# Nanobody mutations against ribosomal protein bS6

A lone tryptophan marks the binding site on bS6, a small ribosomal subunit protein from Hippea. It sits on a face built mostly from β-strands, where hydrophobic side chains mix with charged ones. Every structure and every judgment about binding here comes from computation, not from experiment.

Target sequence: MRYYELLYIVRPTMGEDELKAFIEGVAERIKAEGGEILKNEVWQKRSLAYPIKKFKQGYYILVHYKSEADTPKRIEEFLRLKEDVLRFITTYMLKKDIKVYENKKEEDGKSE

Starting nanobody: EVQLVESGGGLVQAGGSLRLSCVASGITFDDFYNAWYRQPPGNERDWVATISDRGTRYADSVKGRFTVSRDNAKNTLYLQMNSLEPEDTATYYCWDFDYDIWGQGTLVTVSS

Predicted complex (target, then binder):
Amino acid sequence: MRYYELLYIVRPTMGEDELKAFIEGVAERIKAEGGEILKNEVWQKRSLAYPIKKFKQGYYILVHYKSEADTPKRIEEFLRLKEDVLRFITTYMLKKDIKVYENKKEEDGKSE
Amino acid sequence: EVQLVESGGGLVQAGGSLRLSCVASGITFDDFYNAWYRQPPGNERDWVATISDRGTRYADSVKGRFTVSRDNAKNTLYLQMNSLEPEDTATYYCWDFDYDIWGQGTLVTVSS
Repeated sequence: MRYYELLYIVRPTMGEDELKAFIEGVAERIKAEGGEILKNEVWQKRSLAYPIKKFKQGYYILVHYKSEADTPKRIEEFLRLKEDVLRFITTYMLKKDIKVYENKKEEDGKSE
Repeated sequence: EVQLVESGGGLVQAGGSLRLSCVASGITFDDFYNAWYRQPPGNERDWVATISDRGTRYADSVKGRFTVSRDNAKNTLYLQMNSLEPEDTATYYCWDFDYDIWGQGTLVTVSS
């Protein structure tokens, strides 16, 4: 099991409800591939360095998840098929972020 | 015109060190995601290291031996490679997330 950071960009033309459904759909796919979601949020709407598919902006989505080593590849294959996804990167999560999630999990367990 | 140019590769004996550089032109590194990948002869391109404003991450095979860094004033990404092993033999590529561009690569050969 490892902690992963996924950053992806979606086209800027999604309304708020459509965007929320899209990012939850990606999180649901991560869960279906054996991942545990720790964070799933719109990080910011940002100008792109240059237009991608004629878009000059995009929503940057940050996902933190925990999974087996083969899950990130399957998620990236899924993202490559989505027309709305302009770009993505998966990397290991920073140690400081892992500690935040591990401390929260321990606190929740104690309050039971 | 956007370009990444890697340099610093060469032939080195096992246990040796090399420092790779990646100089950007036409873009400015801006503390967002940059990464090093490598492609061993006859194999697929593998992730090596990622740097962002929040920190650095390393593949397990290089952790503790390689250090990624970035000098935004010189518009240059670095990879310090220590304790090189024959398995590190590959063409090394730098990558920029915002532009989704790769350099031409620099060949590193580690002899036993």

Residues are numbered sequentially along each chain, not by an antibody scheme. Each trial is made from, and compared with, the parent sequence, meaning the best design so far.

## Trial 1: D98E

With D98E in CDR3, predicted binding is stronger. The aspartate offers only a backbone hydrogen bond to target R87, whereas the glutamate rests against target A49 and hydrogen-bonds to target Y60. The extra methylene probably gives the acid the reach it needs, outweighing a lost salt bridge between binder D100 and target R87. D98E enters the parent sequence.

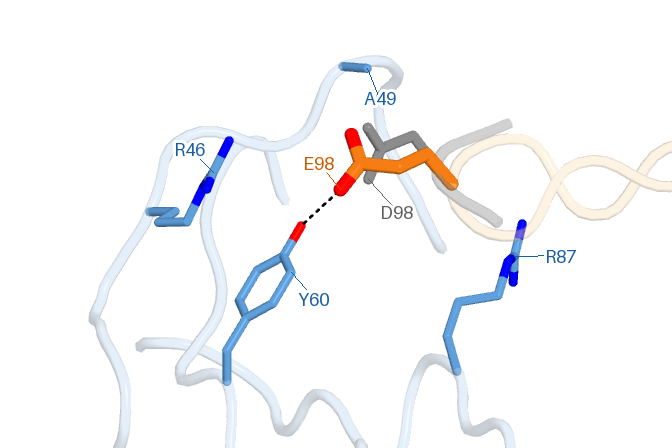
D98E with target R46, A49, Y60 and R87, showing the old side chain in gray, the new one in orange and target residues in blue. Here and below, any dashes link polar atoms that lie close in one sampled model; the text goes by what most predictions agree on, which may be fewer bonds.

## Trial 2: F32L

F32L in CDR1 comes out ahead in the prediction. The phenylalanine lies against target W43, R46 and Y60. Leucine keeps the first two contacts, and binder D30 gains a salt bridge to target R46. A smaller hydrophobe may let the loop settle more comfortably around that arginine. The mutation is carried forward.

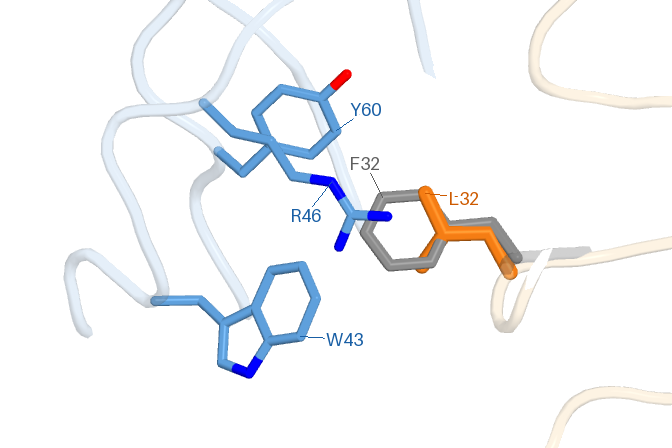
F32L beside target W43, R46 and Y60.

## Trial 3: F97L

F97L in CDR3 gives a poorer predicted binder. The ring spans target L7, I9, R87, F88 and I89, while leucine covers only F88 and I89 and keeps the backbone hydrogen bond to R87. Binder D30 and D31 also lose their salt bridges to target R46. This broad patch seems to need more surface than leucine supplies, and F97 stays.

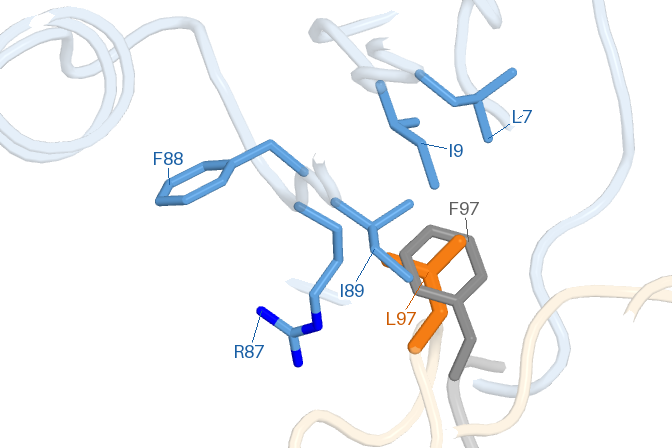
F97L with target L7, I9, R87, F88 and I89.

## Trial 4: R57V

R57V in CDR2 leaves predicted binding about the same. The arginine forms a salt bridge with target E5, hydrogen-bonds to the backbone of target Y92 and lies along target T91, Y92 and L94. Valine retains only the packing against Y92 and L94, and binder T50 loses its hydrogen bond to target T91. The contacts do not explain why these losses are tolerated. The parent sequence keeps R57.

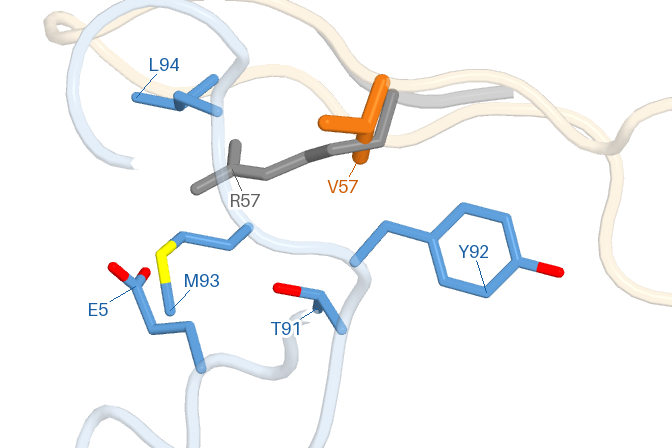
R57V with target E5, T91, Y92, M93 and L94.

## Trial 5: D31E

D31E in CDR1 comes out level in the prediction and is not adopted. The aspartate pairs with target R46, but the glutamate finds no lasting partner, and binder D30 loses its bridge to R46 as well. These salt bridges may add little, as is common where water competes for the charges.

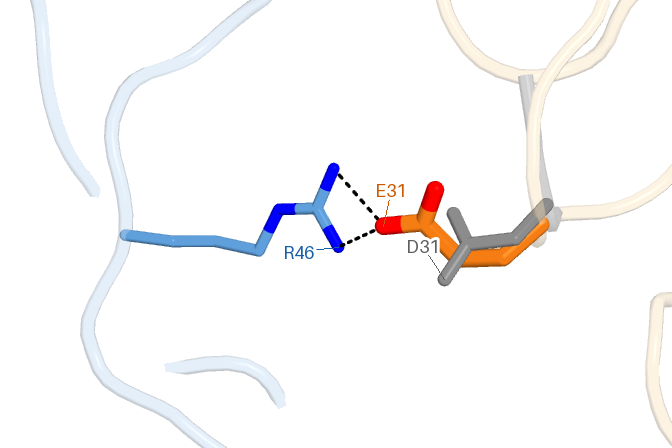
D31E near target R46.

## Trial 6: Y58L

Predicted affinity is essentially unchanged by Y58L in CDR2. Both side chains only graze target Y92, so there is probably little to gain or lose. The parent sequence stands.

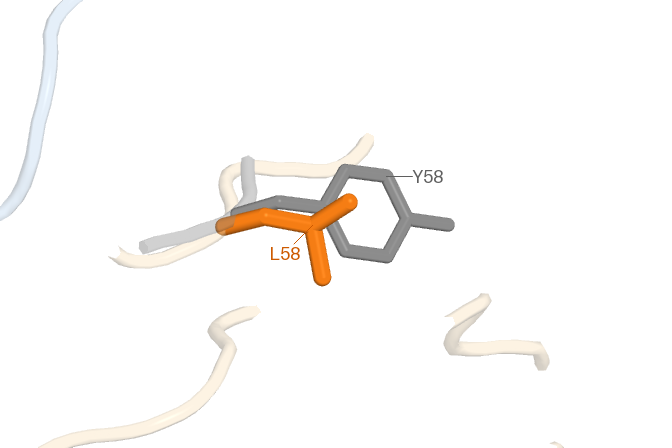
Y58L, with no target residue close enough to draw.

## Trial 7: Y33L

Y33L in CDR1 makes the nanobody far less likely to bind, by the model. The tyrosine hydrogen-bonds to target E5 while covering target L7 and I89. The variant cannot be placed reliably on the target, so its contacts are unknown. Tyrosine plausibly suits this spot because it serves an acid and a hydrophobic patch at once, which leucine cannot do. Y33 is retained.

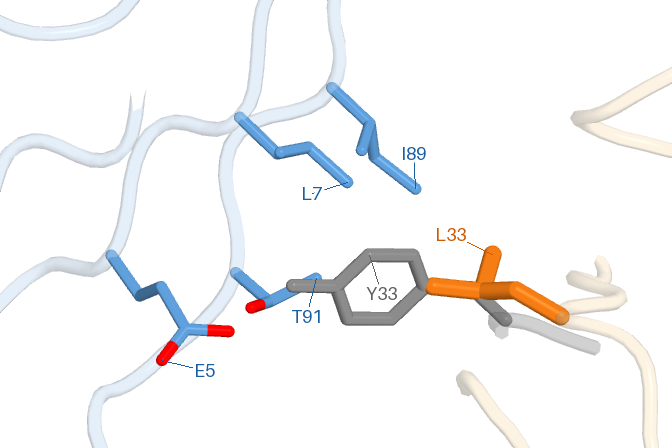
Y33L with target E5, L7, I89 and T91.

## Trial 8: L32A/R54F

L32A/R54F, spanning CDR1 and CDR2, falls far behind in the prediction and is discarded. In the parent sequence, L32 contacts target W43 and R46. Binder R54 forms salt bridges with target E5 and D97, leans on target L94 and makes a backbone hydrogen bond to target K96, whose like charge lies close by. No dependable complex emerges for the variant. Lost bulk and lost charge could both matter, and this trial cannot separate them.

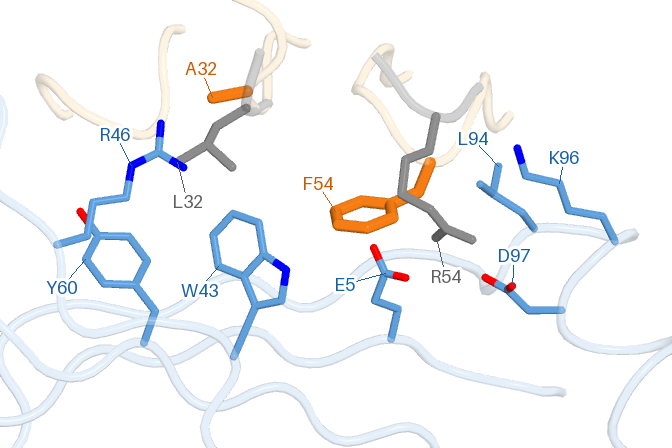
L32A/R54F laid onto the earlier design's pose, with target E5, W43, R46, Y60, L94, K96 and D97.

## Trial 9: R54V

R54V is expected to reduce affinity sharply. Valine still meets target L94, but the salt bridges to target E5 and D97 and the backbone bond to target K96 disappear. So does the hydrogen bond from binder T50 to target T91. A nonpolar side chain appears poorly matched to this charged corner, and the mutation is dropped.

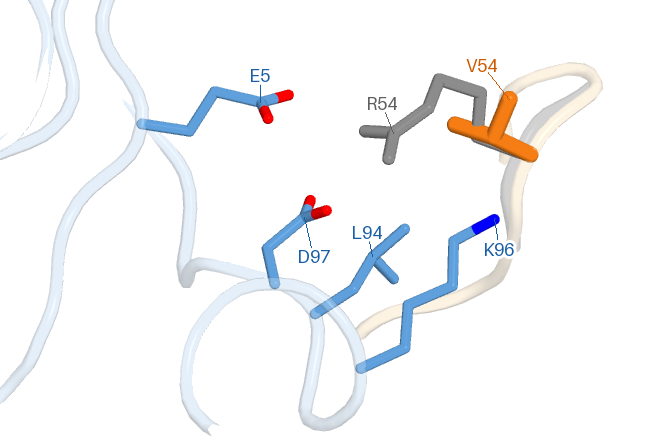
R54V with target E5, L94, K96 and D97.

## Trial 10: R54L

Predicted binding is much weaker with R54L. Leucine makes neither of the arginine's salt bridges and only brushes target L94 and K96, while binder D30 loses its pairing with target R46. A larger hydrophobe than valine apparently does not replace the charge either. R54 remains.

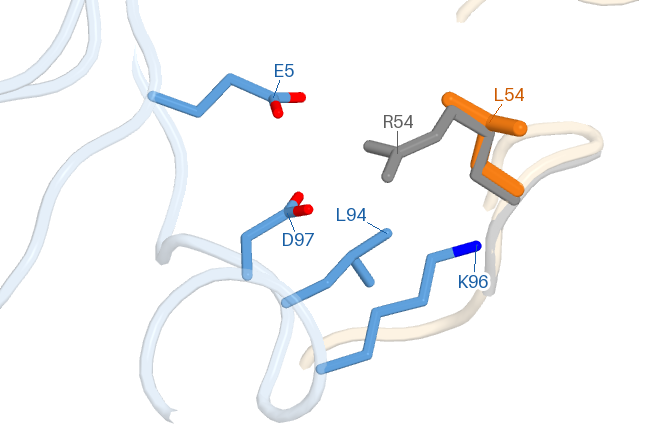
R54L with target E5, L94, K96 and D97.

## Trial 11: T56A/Y99A

T56A/Y99A yields a better predicted binder. In CDR2, position 56 has only marginal contact with target L94 before and after. In CDR3, the tyrosine lies against target loop residues A49 and Y50, and alanine keeps the Y50 contact. Binder framework residue V2 now reaches target Y50 too, although binder T50 loses its hydrogen bond to target T91.

Removing the ring may let the target loop sit closer, but neither mutation is tested alone, so the gain belongs to the pair. Both join the parent sequence.

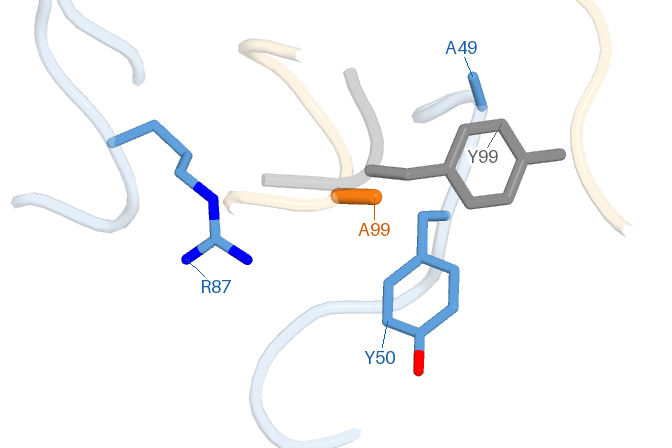
Y99A with target A49, Y50 and R87.

## Trial 12: L32T

L32T comes out behind in the prediction and is set aside. Leucine in the current parent sequence nestles against target W43, R46 and Y60, whereas threonine holds no persistent contact. Binder E98 also loses its packing against target A49. Threonine is probably too short and polar for this largely aromatic patch.

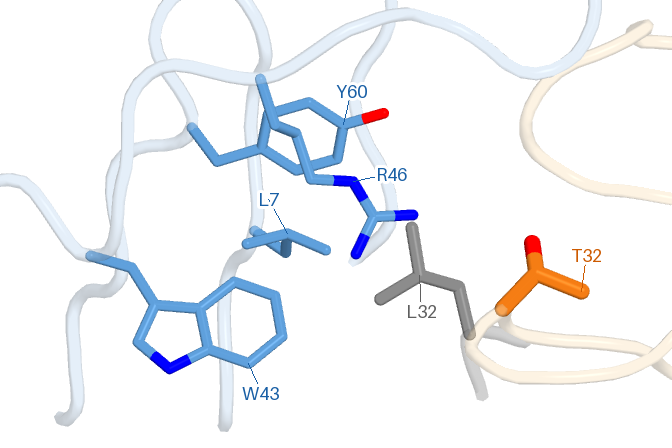
L32T with target L7, W43, R46 and Y60.

## Trial 13: R54E

With R54E, the nanobody is about as likely to bind as before, by the model. Glutamate gives up the arginine's contacts, including the bridges to target E5 and D97, but turns the nearby like charge of target K96 into a salt bridge partner. Alongside the valine and leucine results on the earlier parent sequence, this suggests that the position needs a charge and can use either sign. The mutation is not carried forward.

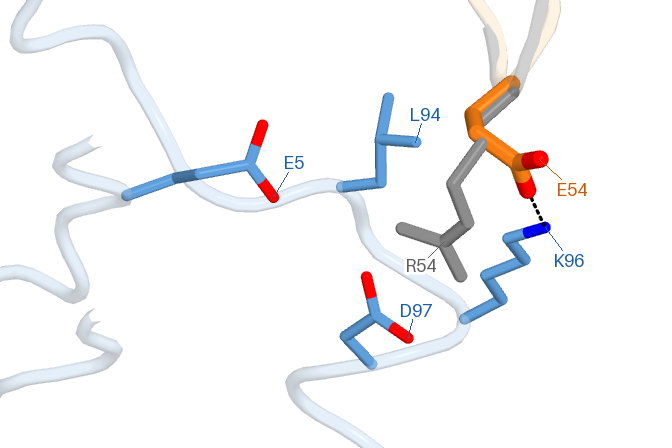
R54E with target E5, L94, K96 and D97.

## Trial 14: R57Y/F97Y

R57Y/F97Y is a far poorer predicted binder and is rejected. In the parent sequence, R57 pairs with target E5 and runs along target T91, Y92 and L94, while F97 covers the patch around target L7 and I89. The variant has no trustworthy modelled placement. Burying a hydroxyl at 97 could be costly, as could fitting a ring at 57, but neither effect is isolated.

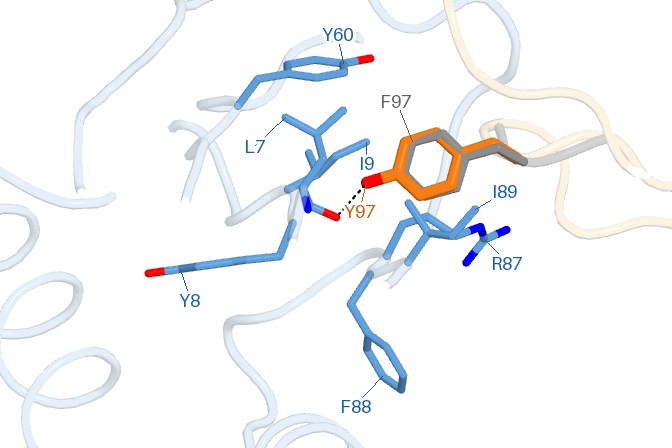
F97Y with target L7, Y8, I9, Y60, R87, F88 and I89.

## Trial 15: L32A

L32A greatly weakens predicted binding. Alanine loses the packing against target W43, R46 and Y60 and merely skims target L7, and the bridge from binder D30 to target R46 goes too. A methyl group seems too small to fill the space, so L32 stays.

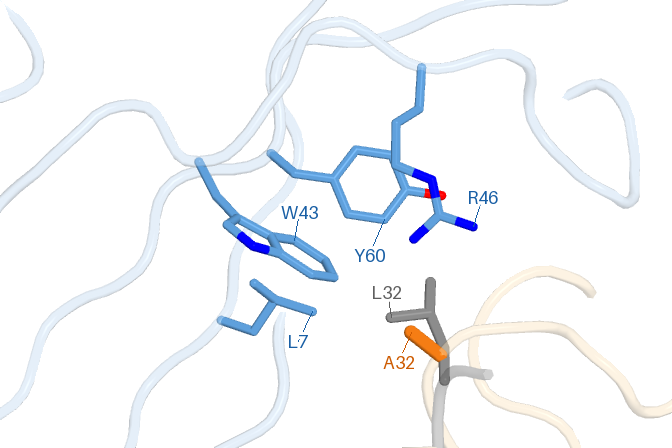
L32A with target L7, W43, R46 and Y60.

## Trial 16: L32G/A56R

L32G/A56R lands far behind in the prediction, and neither mutation is kept. Glycine makes none of leucine's contacts, and arginine at 56, like alanine, hardly reaches target L94. Binder I27 gains contact with target Y50, binder R54 shifts from target L94 and K96 toward target E5, and binder D30 loses its bridge to target R46. Lost bulk at 32 would fit the L32A result, though A56R may contribute.

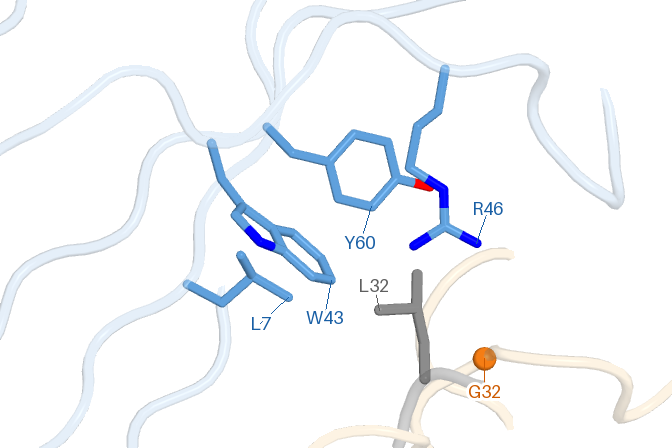
L32G with target L7, W43, R46 and Y60.

## Trial 17: R57K

R57K is expected to reduce affinity by a large margin. Lysine stays against target Y92 and L94 but loses the salt bridge to target E5 and the bond to the Y92 backbone. Both it and binder T50 lose packing against target T91. Valine sheds similar contacts without penalty on an earlier parent sequence, so these losses alone do not explain the result. R57 is kept.

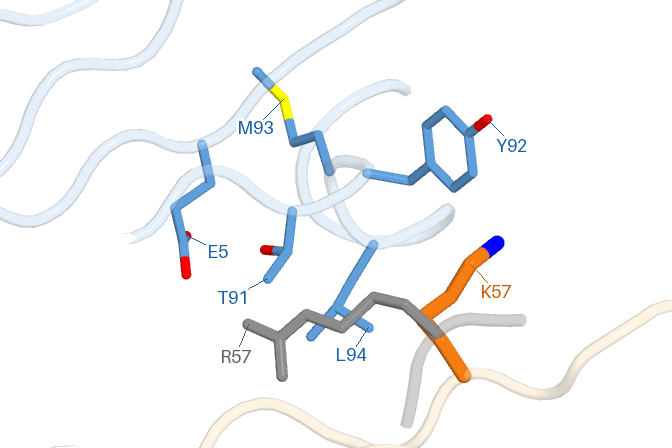
R57K with target E5, T91, Y92, M93 and L94.

## Trial 18: N34V

Predicted binding is weaker with N34V in CDR1. Neither residue holds a contact with the target, yet binder D30 loses its bridge to target R46 and binder T50 its packing against target T91. The effect may be indirect, through the way N34 supports neighboring binder residues. The parent sequence is unchanged.

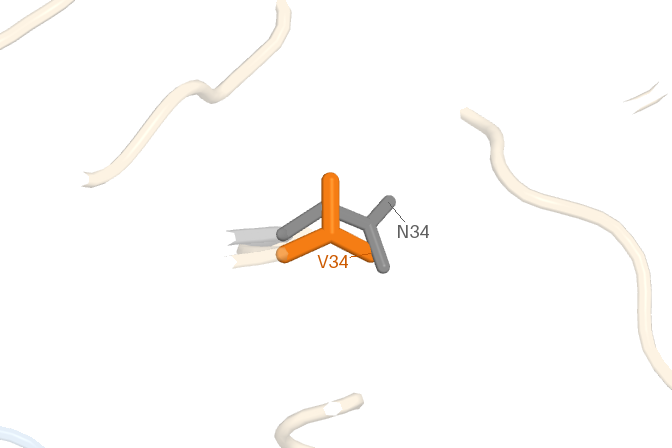
N34V, with no target residue close enough to draw.

## The final design: F32L/T56A/D98E/Y99A

The best design combines the mutations from trials 1, 2 and 11. Its predicted binding is far stronger than that of the starting nanobody, and its interface is modelled with confidence.

Final sequence: EVQLVESGGGLVQAGGSLRLSCVASGITFDDLYNAWYRQPPGNERDWVATISDRGARYADSVKGRFTVSRDNAKNTLYLQMNSLEPEDTATYYCWDFEADIWGQGTLVTVSS

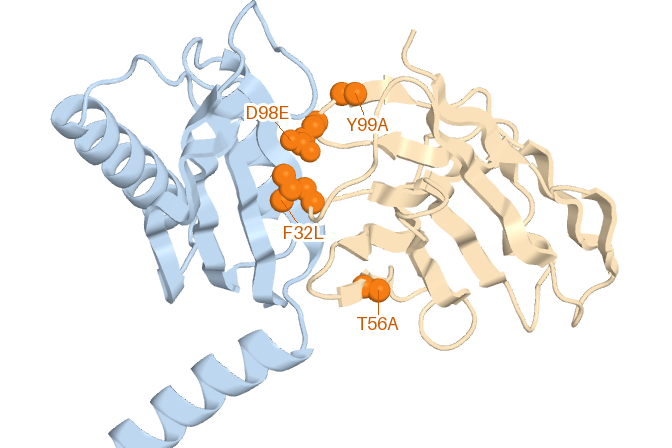
The whole final complex, with the target in pale blue, the binder in pale orange and side chains that differ from the start as orange spheres.

## What this target wants from a binder

The predictions favor two aromatic residues over the target's strands: binder F97 across target L7, I9, R87, F88 and I89, and binder Y33 linking that patch to target E5. Against target W43, R46 and Y60, they favor a medium-sized hydrophobe at binder position 32, where leucine beats both phenylalanine and smaller residues.

Around this core, they favor a charge at binder position 54, either arginine for target E5 and D97 or glutamate for target K96. Arginine suits binder position 57, although valine is tolerated where tested. In CDR3, glutamate at 98 reaches target A49 and Y60, and alanine at 99 is favored as a pair with alanine at 56 in CDR2.

In the binder, the predictions argue against leucine at 33 or 97, small side chains at 32, nonpolar ones at 54, lysine at 57 and the R57Y/F97Y pair. They also disfavor valine at 34, even though that position has no steady contact with the target.